# Shaping a minibinder for a lysozyme inhibitor domain

The target, a C-type lysozyme inhibitor domain-containing protein from Sphingomonadaceae: MTALAVLAACVPAPPQVPPSVPRPAPSQQPQPPAPPPANWQDAPQTPGDWRMTAPGAATFANGLVTLRCNRQAGTVTLTRTGSASSPALVVRTSDTARTLAASAGATGLSVDIPARDSLLDAMAFSKGRFALEAPGTATLYVPSWTEVSRVVQDCR

The starting 88-residue minibinder: GPSAAYLARLRERLALFPGYDPDDPYTPKIIDNVRYQAIEQVFGEEVFALALELSKQTGESVWSIRERLYEERQAESAQAAIDILREQ

Backbone model:
């Protein structure tokens, strides 16, 4: 008589749920963008050419990146396209890297850099290329062609 | 001496700058920059293919090998870039 009650009542669900220790699984997390290479100079150069568009102004890859001298302000405006997740732009060169506070617009980020800032020289004379990093976007590896130094010199 | 294709690239890149001024601290930097770019534009595919093969053999990074191969190709061109600037 007590045996029936013991069988029905004494088989509670095991108190062990499956271990719910969360294990990071690739399928549970959104895939982040691929990280840049450990040596940023090993990354492939972003396709495109520089062209002068006016005295003191140049565009790379048909507007993907632009440089423009603002003579009255004494600044060079650097723009890069892309929907960044925050208004910060890292400029990385062979000599230095600097994080700049950017203005976000409809098409991307813009920074004004004083015409005499040594960052402009570091961009112009970076070995091969400089990098533009913006959160949430692919890094651009921009060739340091003579149009860059032409715009900088036009502003000084 | 440097090839005709390379010299044409030097001229194209240097056309943005008036004349040679040996007292301007930018002059040597522009010359080095233009020589580097002309080598990349003329020889870049050849150099990249060679750097990949050497990287597979040695384990050295492709970038490091490519830079060394570019340095080897730059040796002849400094005077050519100066001469082009003096013509302008």
């Amino acid at each position: 008589m007590t045996a029936l009650a013991v069988l029905a009542a004494c088989v509670p669900a095991p108190p062990q749920v499956p271990p719910s220790v969360p294990r990071p699984a690739p399928s549970q997390q959104p895939q982040p963008p691929a990280p840049p290479p450990a040596n940023w100079q090993d990354a492939p150069q972003t396709p495109g050419d520089w062209r002068m568009t006016a005295p003191g102004a140049a565009t790379f890859a048909n507007g993907l990146v632009t440089l423009r001298c603002n003579r009255q302000a004494g600044t060079v405006t650097l723009t890069r396209t892309g929907s960044a997740s925050s208004p910060a732009l890292v400029v990385r060169t062979s000599d230095t890297a600097r994080t700049l506070a950017a203005s976000a617009g409809a098409t991307g980020l813009s920074v004004d850099i004083p015409a005499r800032d040594s960052l402009l020289d570091a961009m112009a004379f970076s070995k091969g290329r400089f990098a533009l990093e913006a959160p949430g976007t692919a890094t651009l590896y921009v060739p340091s062609w003579t149009e860059v130094s032409r715009v900088v010199q036009d502003c000084r | 001496g440097p090839s005709a294709a390379y010299l044409a690239r030097l001229r194209e890149r240097l056309a943005l700058f008036p004349g040679y001024d040996p007292d301007d601290p930018y002059t040597p930097k522009i010359i080095d920059n233009v020589r580097y770019q002309a080598i990349e534009q003329v020889f870049g595919e050849e150099v990249f293919a060679l750097a990949l093969e050497l990287s597979k053999q040695t384990g050295e990074s492709v970038w490091s090998i490519r830079e060394r191969l570019y340095e080897e190709r730059q040796a002849e061109s400094a005077q050519a870039a100066i001469d082009i600037l003096r013509e302008q």

The site includes target helices carrying Phe125, Thr146 and Arg150, loops carrying Lys127 and Trp145, and a strand carrying Arg129. The binder meets it with three helices and the loop after the first. Every structure and binding effect here is computed, not measured. Each step alters the parent sequence, meaning the best design so far.

## Step 1

Binder loop residue Leu16 lies against target Thr146, Glu147 and Arg150, while third-helix Trp63 rests on target Gln41. What does Leu16→Asp + Trp63→Ala do?

Computed binding goes down. Asp16 forms a salt bridge to Arg150 and Ala63 a backbone hydrogen bond to target Asp42, but binder Phe17 loses its packing. The polar gains apparently cannot replace the lost nonpolar contact.

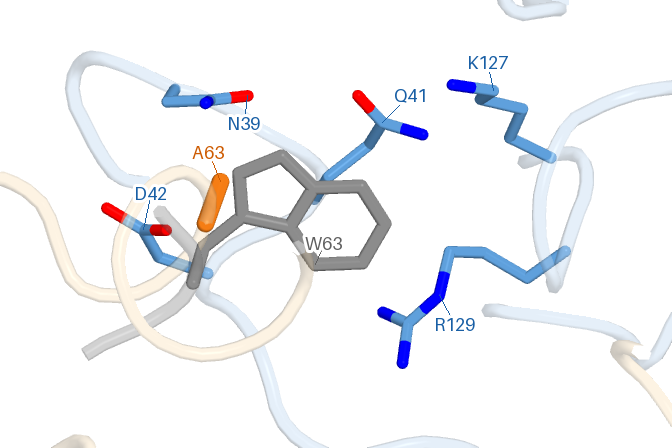
Trp63→Ala near target Gln41 and Asp42, with the old side chain gray, the new one orange and target residues blue. Dashes in these pictures mark polar contacts in a single prediction; only those that persist from model to model count as bonds in the text.

## Step 2

First-helix Arg13 touches target Trp145, Thr146 and Glu147; second-helix Asn33 hydrogen-bonds to the backbone of target Ser144. How does Arg13→Lys + Asn33→Glu fare?

It is predicted to bind far worse. Lys13 keeps only the Glu147 salt bridge, and Glu33 bonds to target Ser149 instead. Glutamate's side chain cannot donate a hydrogen bond to a backbone carbonyl, which may contribute.

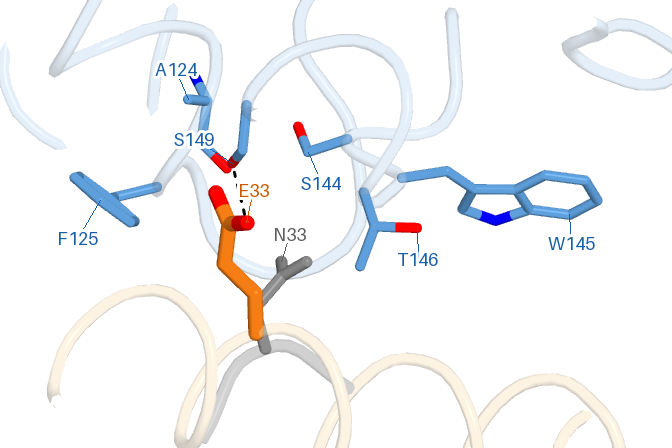
Asn33→Glu near target Ser144 and Ser149.

## Step 3

Second-helix Tyr26 hydrogen-bonds to target Asp121 and Arg156 and lies against Phe125 and Gln153. What follows from Leu16→Phe + Tyr26→Asn, which also replaces the leucine beside target Thr146?

The pair is expected to reduce affinity. Asn26 only grazes Phe125, Phe16 packs against Glu147 alone, and binder Phe17 again loses its contacts. Asparagine seems too short, and the new ring may crowd the loop.

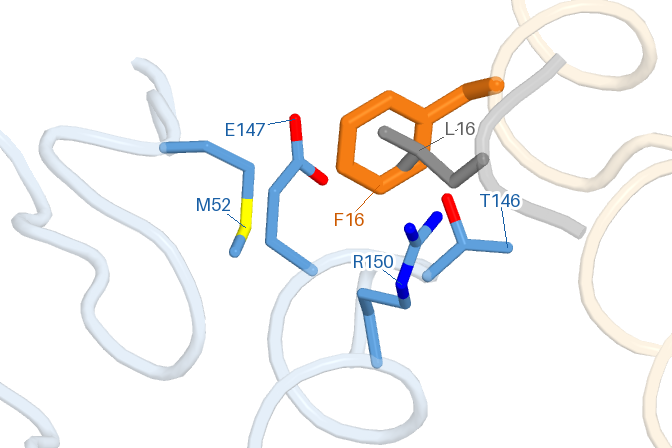
Leu16→Phe beside target Thr146, Glu147 and Arg150.

## Step 4

Tyr26 bonds to target Asp121 and Arg156, and Asn33 to target Ser144. What happens with the nonpolar substitutes in Tyr26→Leu + Asn33→Met?

The design is inferior by the score. Leu26 still meets target Phe125 and Gln153, and Met33 settles against Phe125 and Thr146, but the hydrogen bonds vanish. Packing alone appears insufficient.

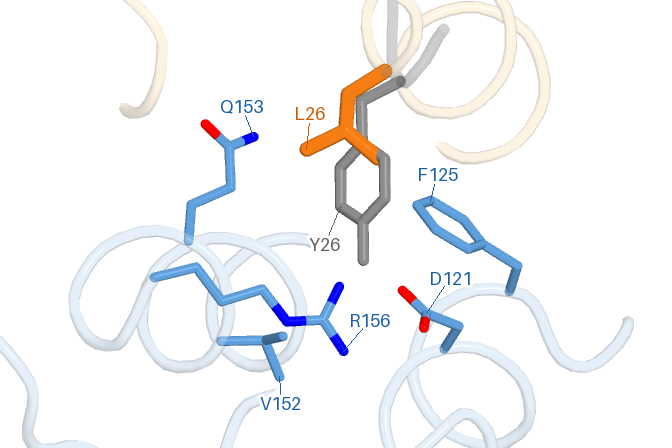
Tyr26→Leu near target Asp121, Phe125 and Arg156.

## Step 5

Loop residue Phe17 nestles against target Thr146, Ser149 and Arg150, while Tyr26 covers target Phe125. Where does Phe17→His + Tyr26→Arg lead?

Computed binding drops sharply. His17 loses Ser149, and Arg26 touches only target Gln153. Both patches probably prefer less polar rings.

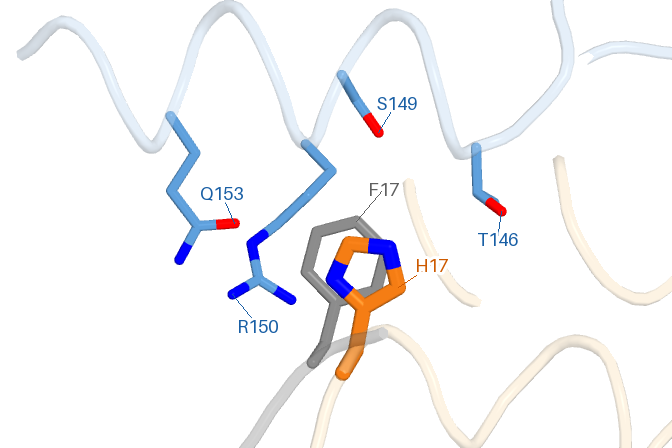
Phe17→His beside target Thr146, Ser149 and Arg150.

## Step 6

Tyr26 and Ile30, a helical turn apart, both contact target Phe125. What is the effect of Tyr26→Glu + Ile30→Tyr?

It is predicted to bind much worse. No reliable bound arrangement emerges, so contacts cannot explain the result. Repulsion from target Asp121 or crowding at Phe125 is conceivable.

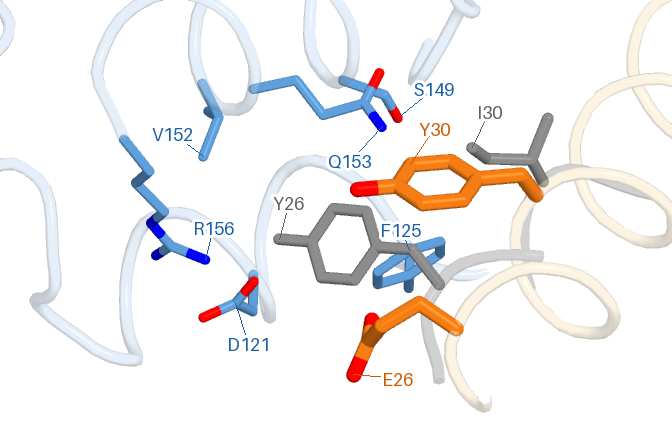
Tyr26→Glu + Ile30→Tyr around target Asp121 and Phe125.

## Step 7

On the second helix, binder Gln41 leans on target Trp145, and Phe48 has no consistent partner. How does Gln41→Glu + Phe48→Arg compare?

It is predicted to bind better and becomes the parent sequence. Glu41 hydrogen-bonds to Trp145, plausibly at the indole NH, while Arg48 finds no stable contact. Binder Leu16 gains target Met52, though Arg13 loses its salt bridge. The new hydrogen bond may help, but neither swap is tested alone.

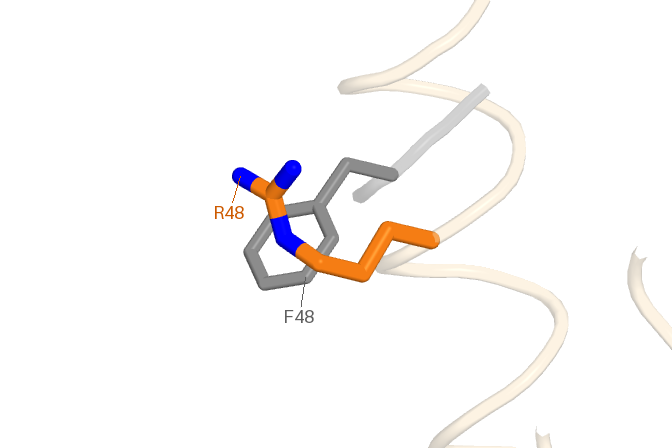
Phe48→Arg, with no target residue near enough to draw.

## Step 8

Second-helix Tyr36 lies over target Lys127 and Gly128; loop residue Gln74 has no regular contact. What comes of Tyr36→Lys + Gln74→Ala?

Computed binding goes down. Neither new residue engages the target. Lysine lacks the flat ring and brings positive charge toward Lys127, a likely mismatch.

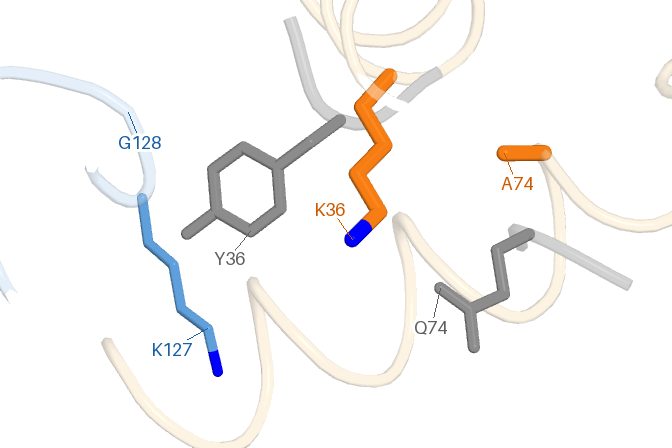
Tyr36→Lys + Gln74→Ala, with target Lys127 and Gly128.

## Step 9

Phe17 sits against target Thr146, Ser149 and Arg150, and second-helix Lys29 against target Phe125. What does Phe17→Ile + Lys29→Ala change?

A large reduction in affinity is expected. Ala29 still touches Phe125, but Ile17 merely brushes Thr146, and binder Leu16 loses contacts too. A branched side chain seems unable to replace the ring.

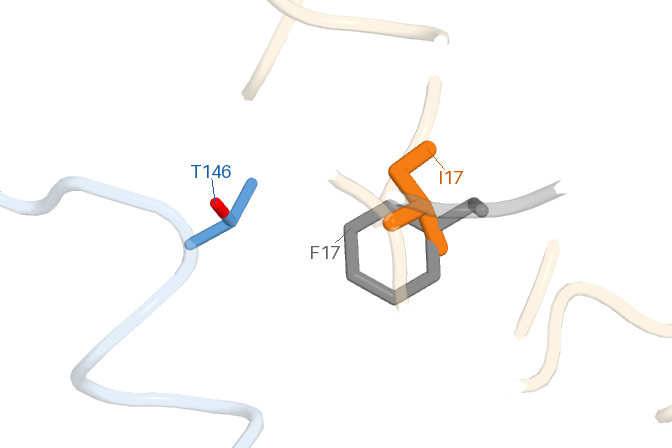
Phe17→Ile near target Thr146, with the old binder superimposed on the new pose.

## Step 10

Binder Glu41 bonds to target Trp145, and Phe17 occupies the patch by target Arg150. How does Phe17→Leu + Glu41→Ser perform?

It is far inferior by the score. Neither replacement holds a contact, and binder Leu16 sheds packing. Leucine probably fits poorly, while serine may be too short to reach Trp145.

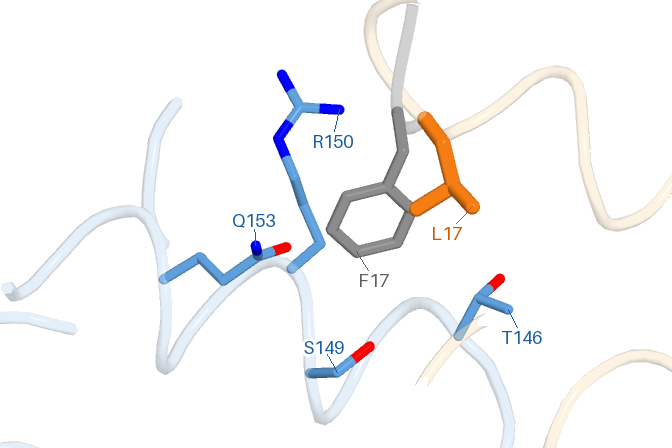
Phe17→Leu near target Thr146, Ser149 and Arg150.

## Step 11

On the third helix, Glu67 forms a salt bridge with target Lys127, while Glu71 has no lasting partner. What results from Glu67→Gln + Glu71→Lys?

The pair is expected to enhance affinity, and both swaps join the parent sequence. Gln67 scarcely reaches Lys127 and Lys71 makes no steady contact, so the contacts do not explain the gain.

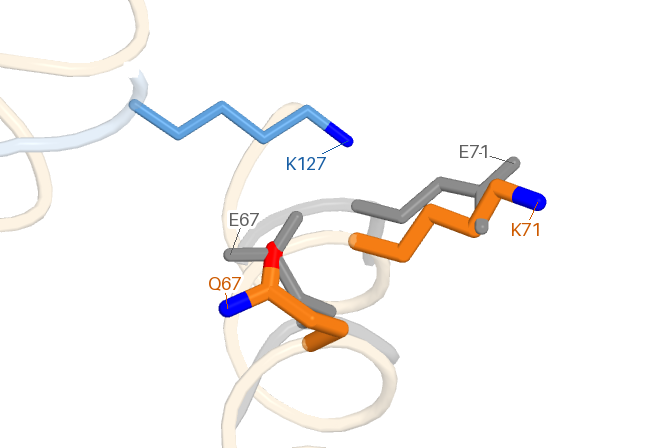
Glu67→Gln + Glu71→Lys, with target Lys127.

## Step 12

Asn33 now bonds to the backbones of target Ala124 and Ser144. Third-helix Arg66 bonds to target Gln41 and pairs with Asp42, despite nearby target Arg129. What about Asn33→His + Arg66→Tyr?

Computed binding falls steeply. His33 preserves the contacts, but Tyr66 disengages, and binder Glu40 loses its salt bridge to Arg129. Removing the arginine is the likelier cause.

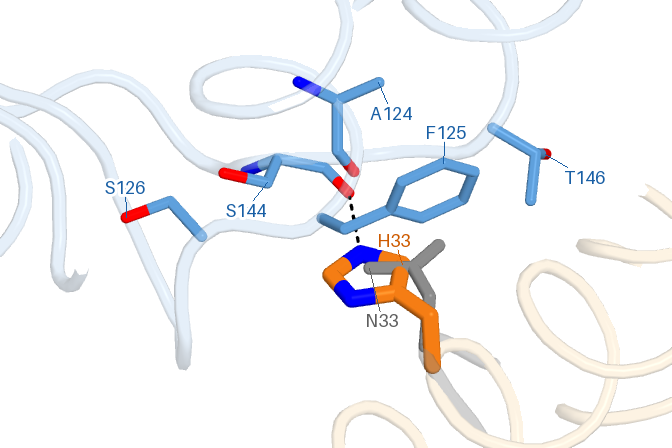
Asn33→His near target Ala124, Phe125 and Ser144.

## Step 13

Phe17 packs by target Thr146 and Arg150, and Trp63 now spans target Gln41 and Lys127. How does Phe17→Asn + Trp63→Ser turn out?

It is predicted to bind far worse. Asn17 makes only glancing contact, and binder Glu40 loses its salt bridge. Ser63 meets target Asn39 and bonds to Gln41, apparently too little to offset two missing rings.

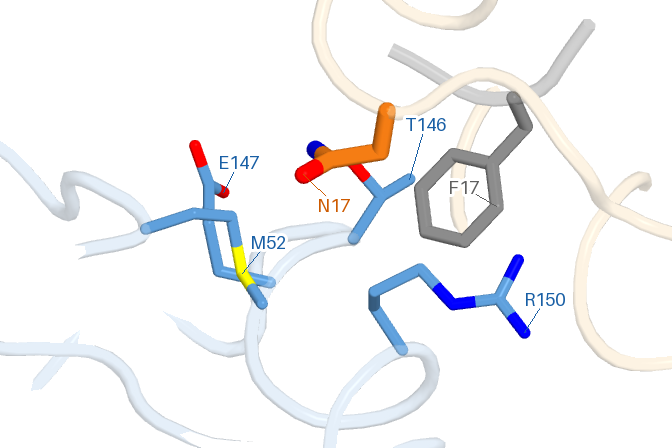
Phe17→Asn near target Thr146 and Arg150, with the old binder superimposed on the new pose.

## Step 14

Second-helix Glu40 pairs with target Arg129, beside Tyr36 on target Lys127 and Gly128. What does Tyr36→Lys + Glu40→Leu bring?

Affinity is expected to fall greatly. Lys36 is again unengaged, Leu40 just skims Gly128, and binder Gln37 loses its bond to target Ser144. The drop exceeds that in step 8, suggesting the salt bridge matters, although the parents differ.

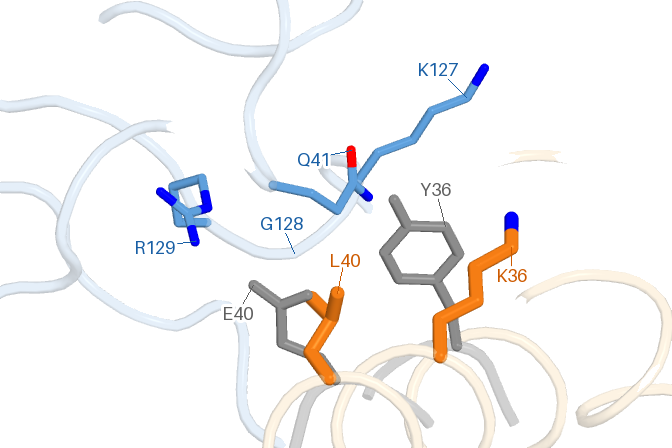
Tyr36→Lys + Glu40→Leu near target Lys127, Gly128 and Arg129.

## Step 15

Leu16 contacts target Met52, Glu147 and Arg150, while Arg66 holds target Gln41 and Asp42. What is the outcome of Leu16→Ala + Arg66→Lys?

The design is inferior by the score. Ala16 keeps its backbone bond to Arg150 but packs only against Glu147. Lys66 retains the Asp42 salt bridge without the Gln41 bond. Both losses could contribute.

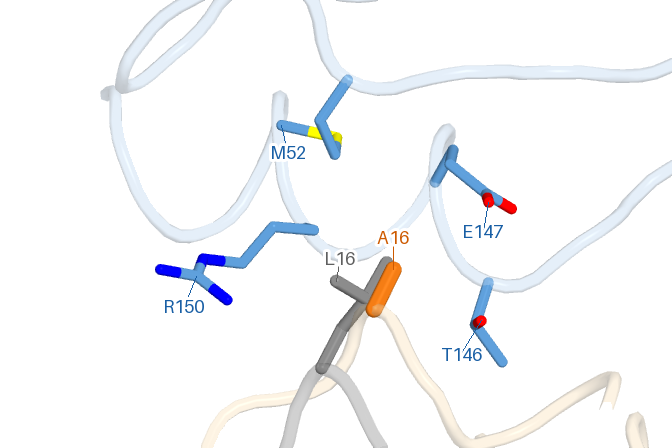
Leu16→Ala near target Met52, Glu147 and Arg150.

## Step 16

Phe17 covers target Thr146, Ser149 and Arg150, and Arg66 pairs with target Asp42. How do Phe17→Leu + Arg66→Lys act together?

Computed binding goes far down. Leu17 reaches only Thr146, and Lys66 hardly touches the target. Since Lys66 accompanies a smaller drop in step 15, suspicion falls on the missing ring.

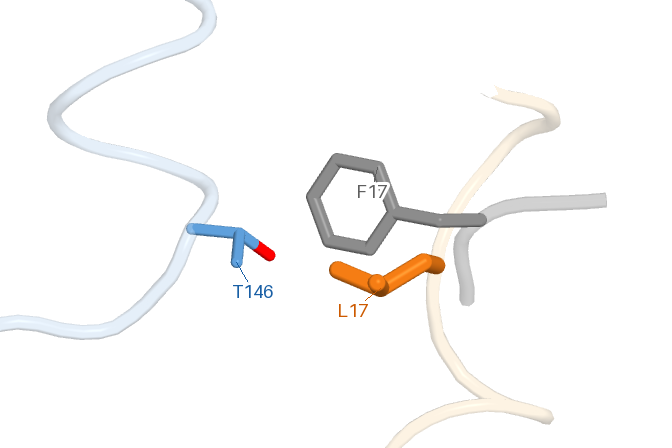
Phe17→Leu near target Thr146, with the old binder superimposed on the new pose.

## Step 17

Tyr36 and Trp63 both touch target Lys127, with Gly128 and Gln41 as their other target partners, respectively. What does Tyr36→Trp + Trp63→Ala do?

It is predicted to bind worse. Trp36 keeps Lys127 but loses Gly128, and Ala63 has no dependable contact. A larger ring at one position seemingly cannot compensate for removing the other.

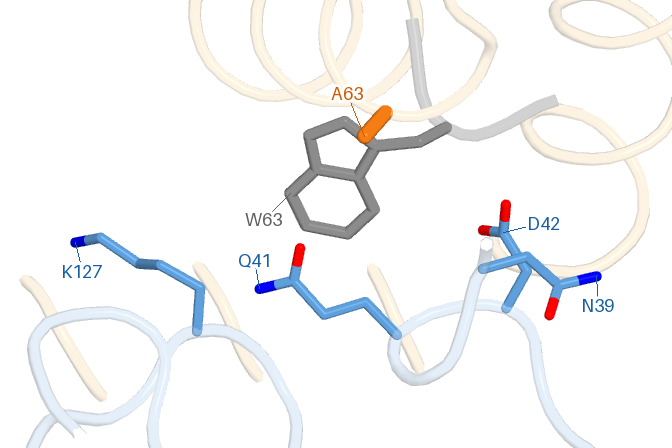
Trp63→Ala near target Gln41 and Lys127.

## Step 18

Tyr26 bonds to target Asp121, and Trp63 rests on target Gln41 and Lys127. Where does Tyr26→Phe + Trp63→Ala leave the design?

The swaps are expected to reduce affinity. Phe26 adds packing against target Ser149 and Val152 but lacks the hydroxyl for Asp121. Ala63 again sits idle, and binder Arg66 loses its Gln41 bond. The tryptophan's absence could explain the decline, leaving the hydroxyl's value uncertain.

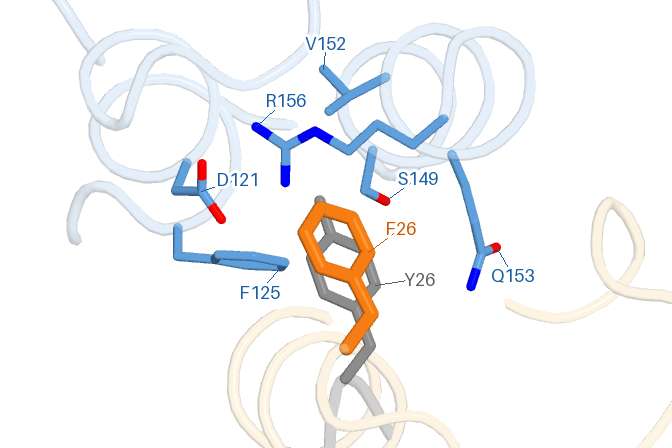
Tyr26→Phe near target Asp121, Phe125, Ser149 and Val152.

## The resulting design

The best design overall comes from step 11: GPSAAYLARLRERLALFPGYDPDDPYTPKIIDNVRYQAIEEVFGEEVRALALELSKQTGESVWSIRQRLYKERQAESAQAAIDILREQ

It carries Gln41→Glu + Phe48→Arg + Glu67→Gln + Glu71→Lys and is predicted to bind far better than the start. In its confidently modelled interface, binder Arg48 also touches target Pro44 and bonds to the Asp42 backbone, contacts not evident in step 7.

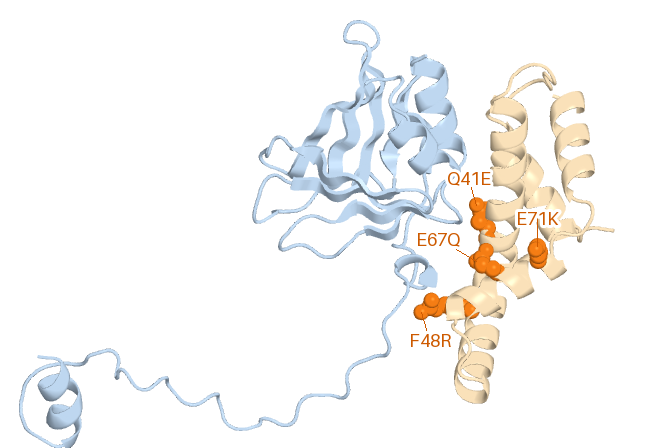
The final complex, with the target pale blue, the binder pale orange and side chains that differ from the start as orange spheres.

## What this target wants

The predictions most consistently favor phenylalanine at binder position 17, against target Thr146, Ser149 and Arg150, with leucine beside it at 16. They also favor binder Tyr26 on target Phe125, Tyr36 over target Lys127 and Gly128, and Trp63 against target Gln41.

Around this packing, they favor a hydrogen-bond donor at binder position 33 for the target backbone, Glu40 facing target Arg129, Glu41 facing target Trp145, and Arg66 facing target Asp42. Binder Arg13 and Gln37 supply further bonds to the target backbone. The salt bridge to target Lys127 appears dispensable.

Because every swap comes paired, these preferences are inferences. The predictions argue against shrinking the interface rings, putting charges in their place, or trading established hydrogen bonds for nonpolar bulk.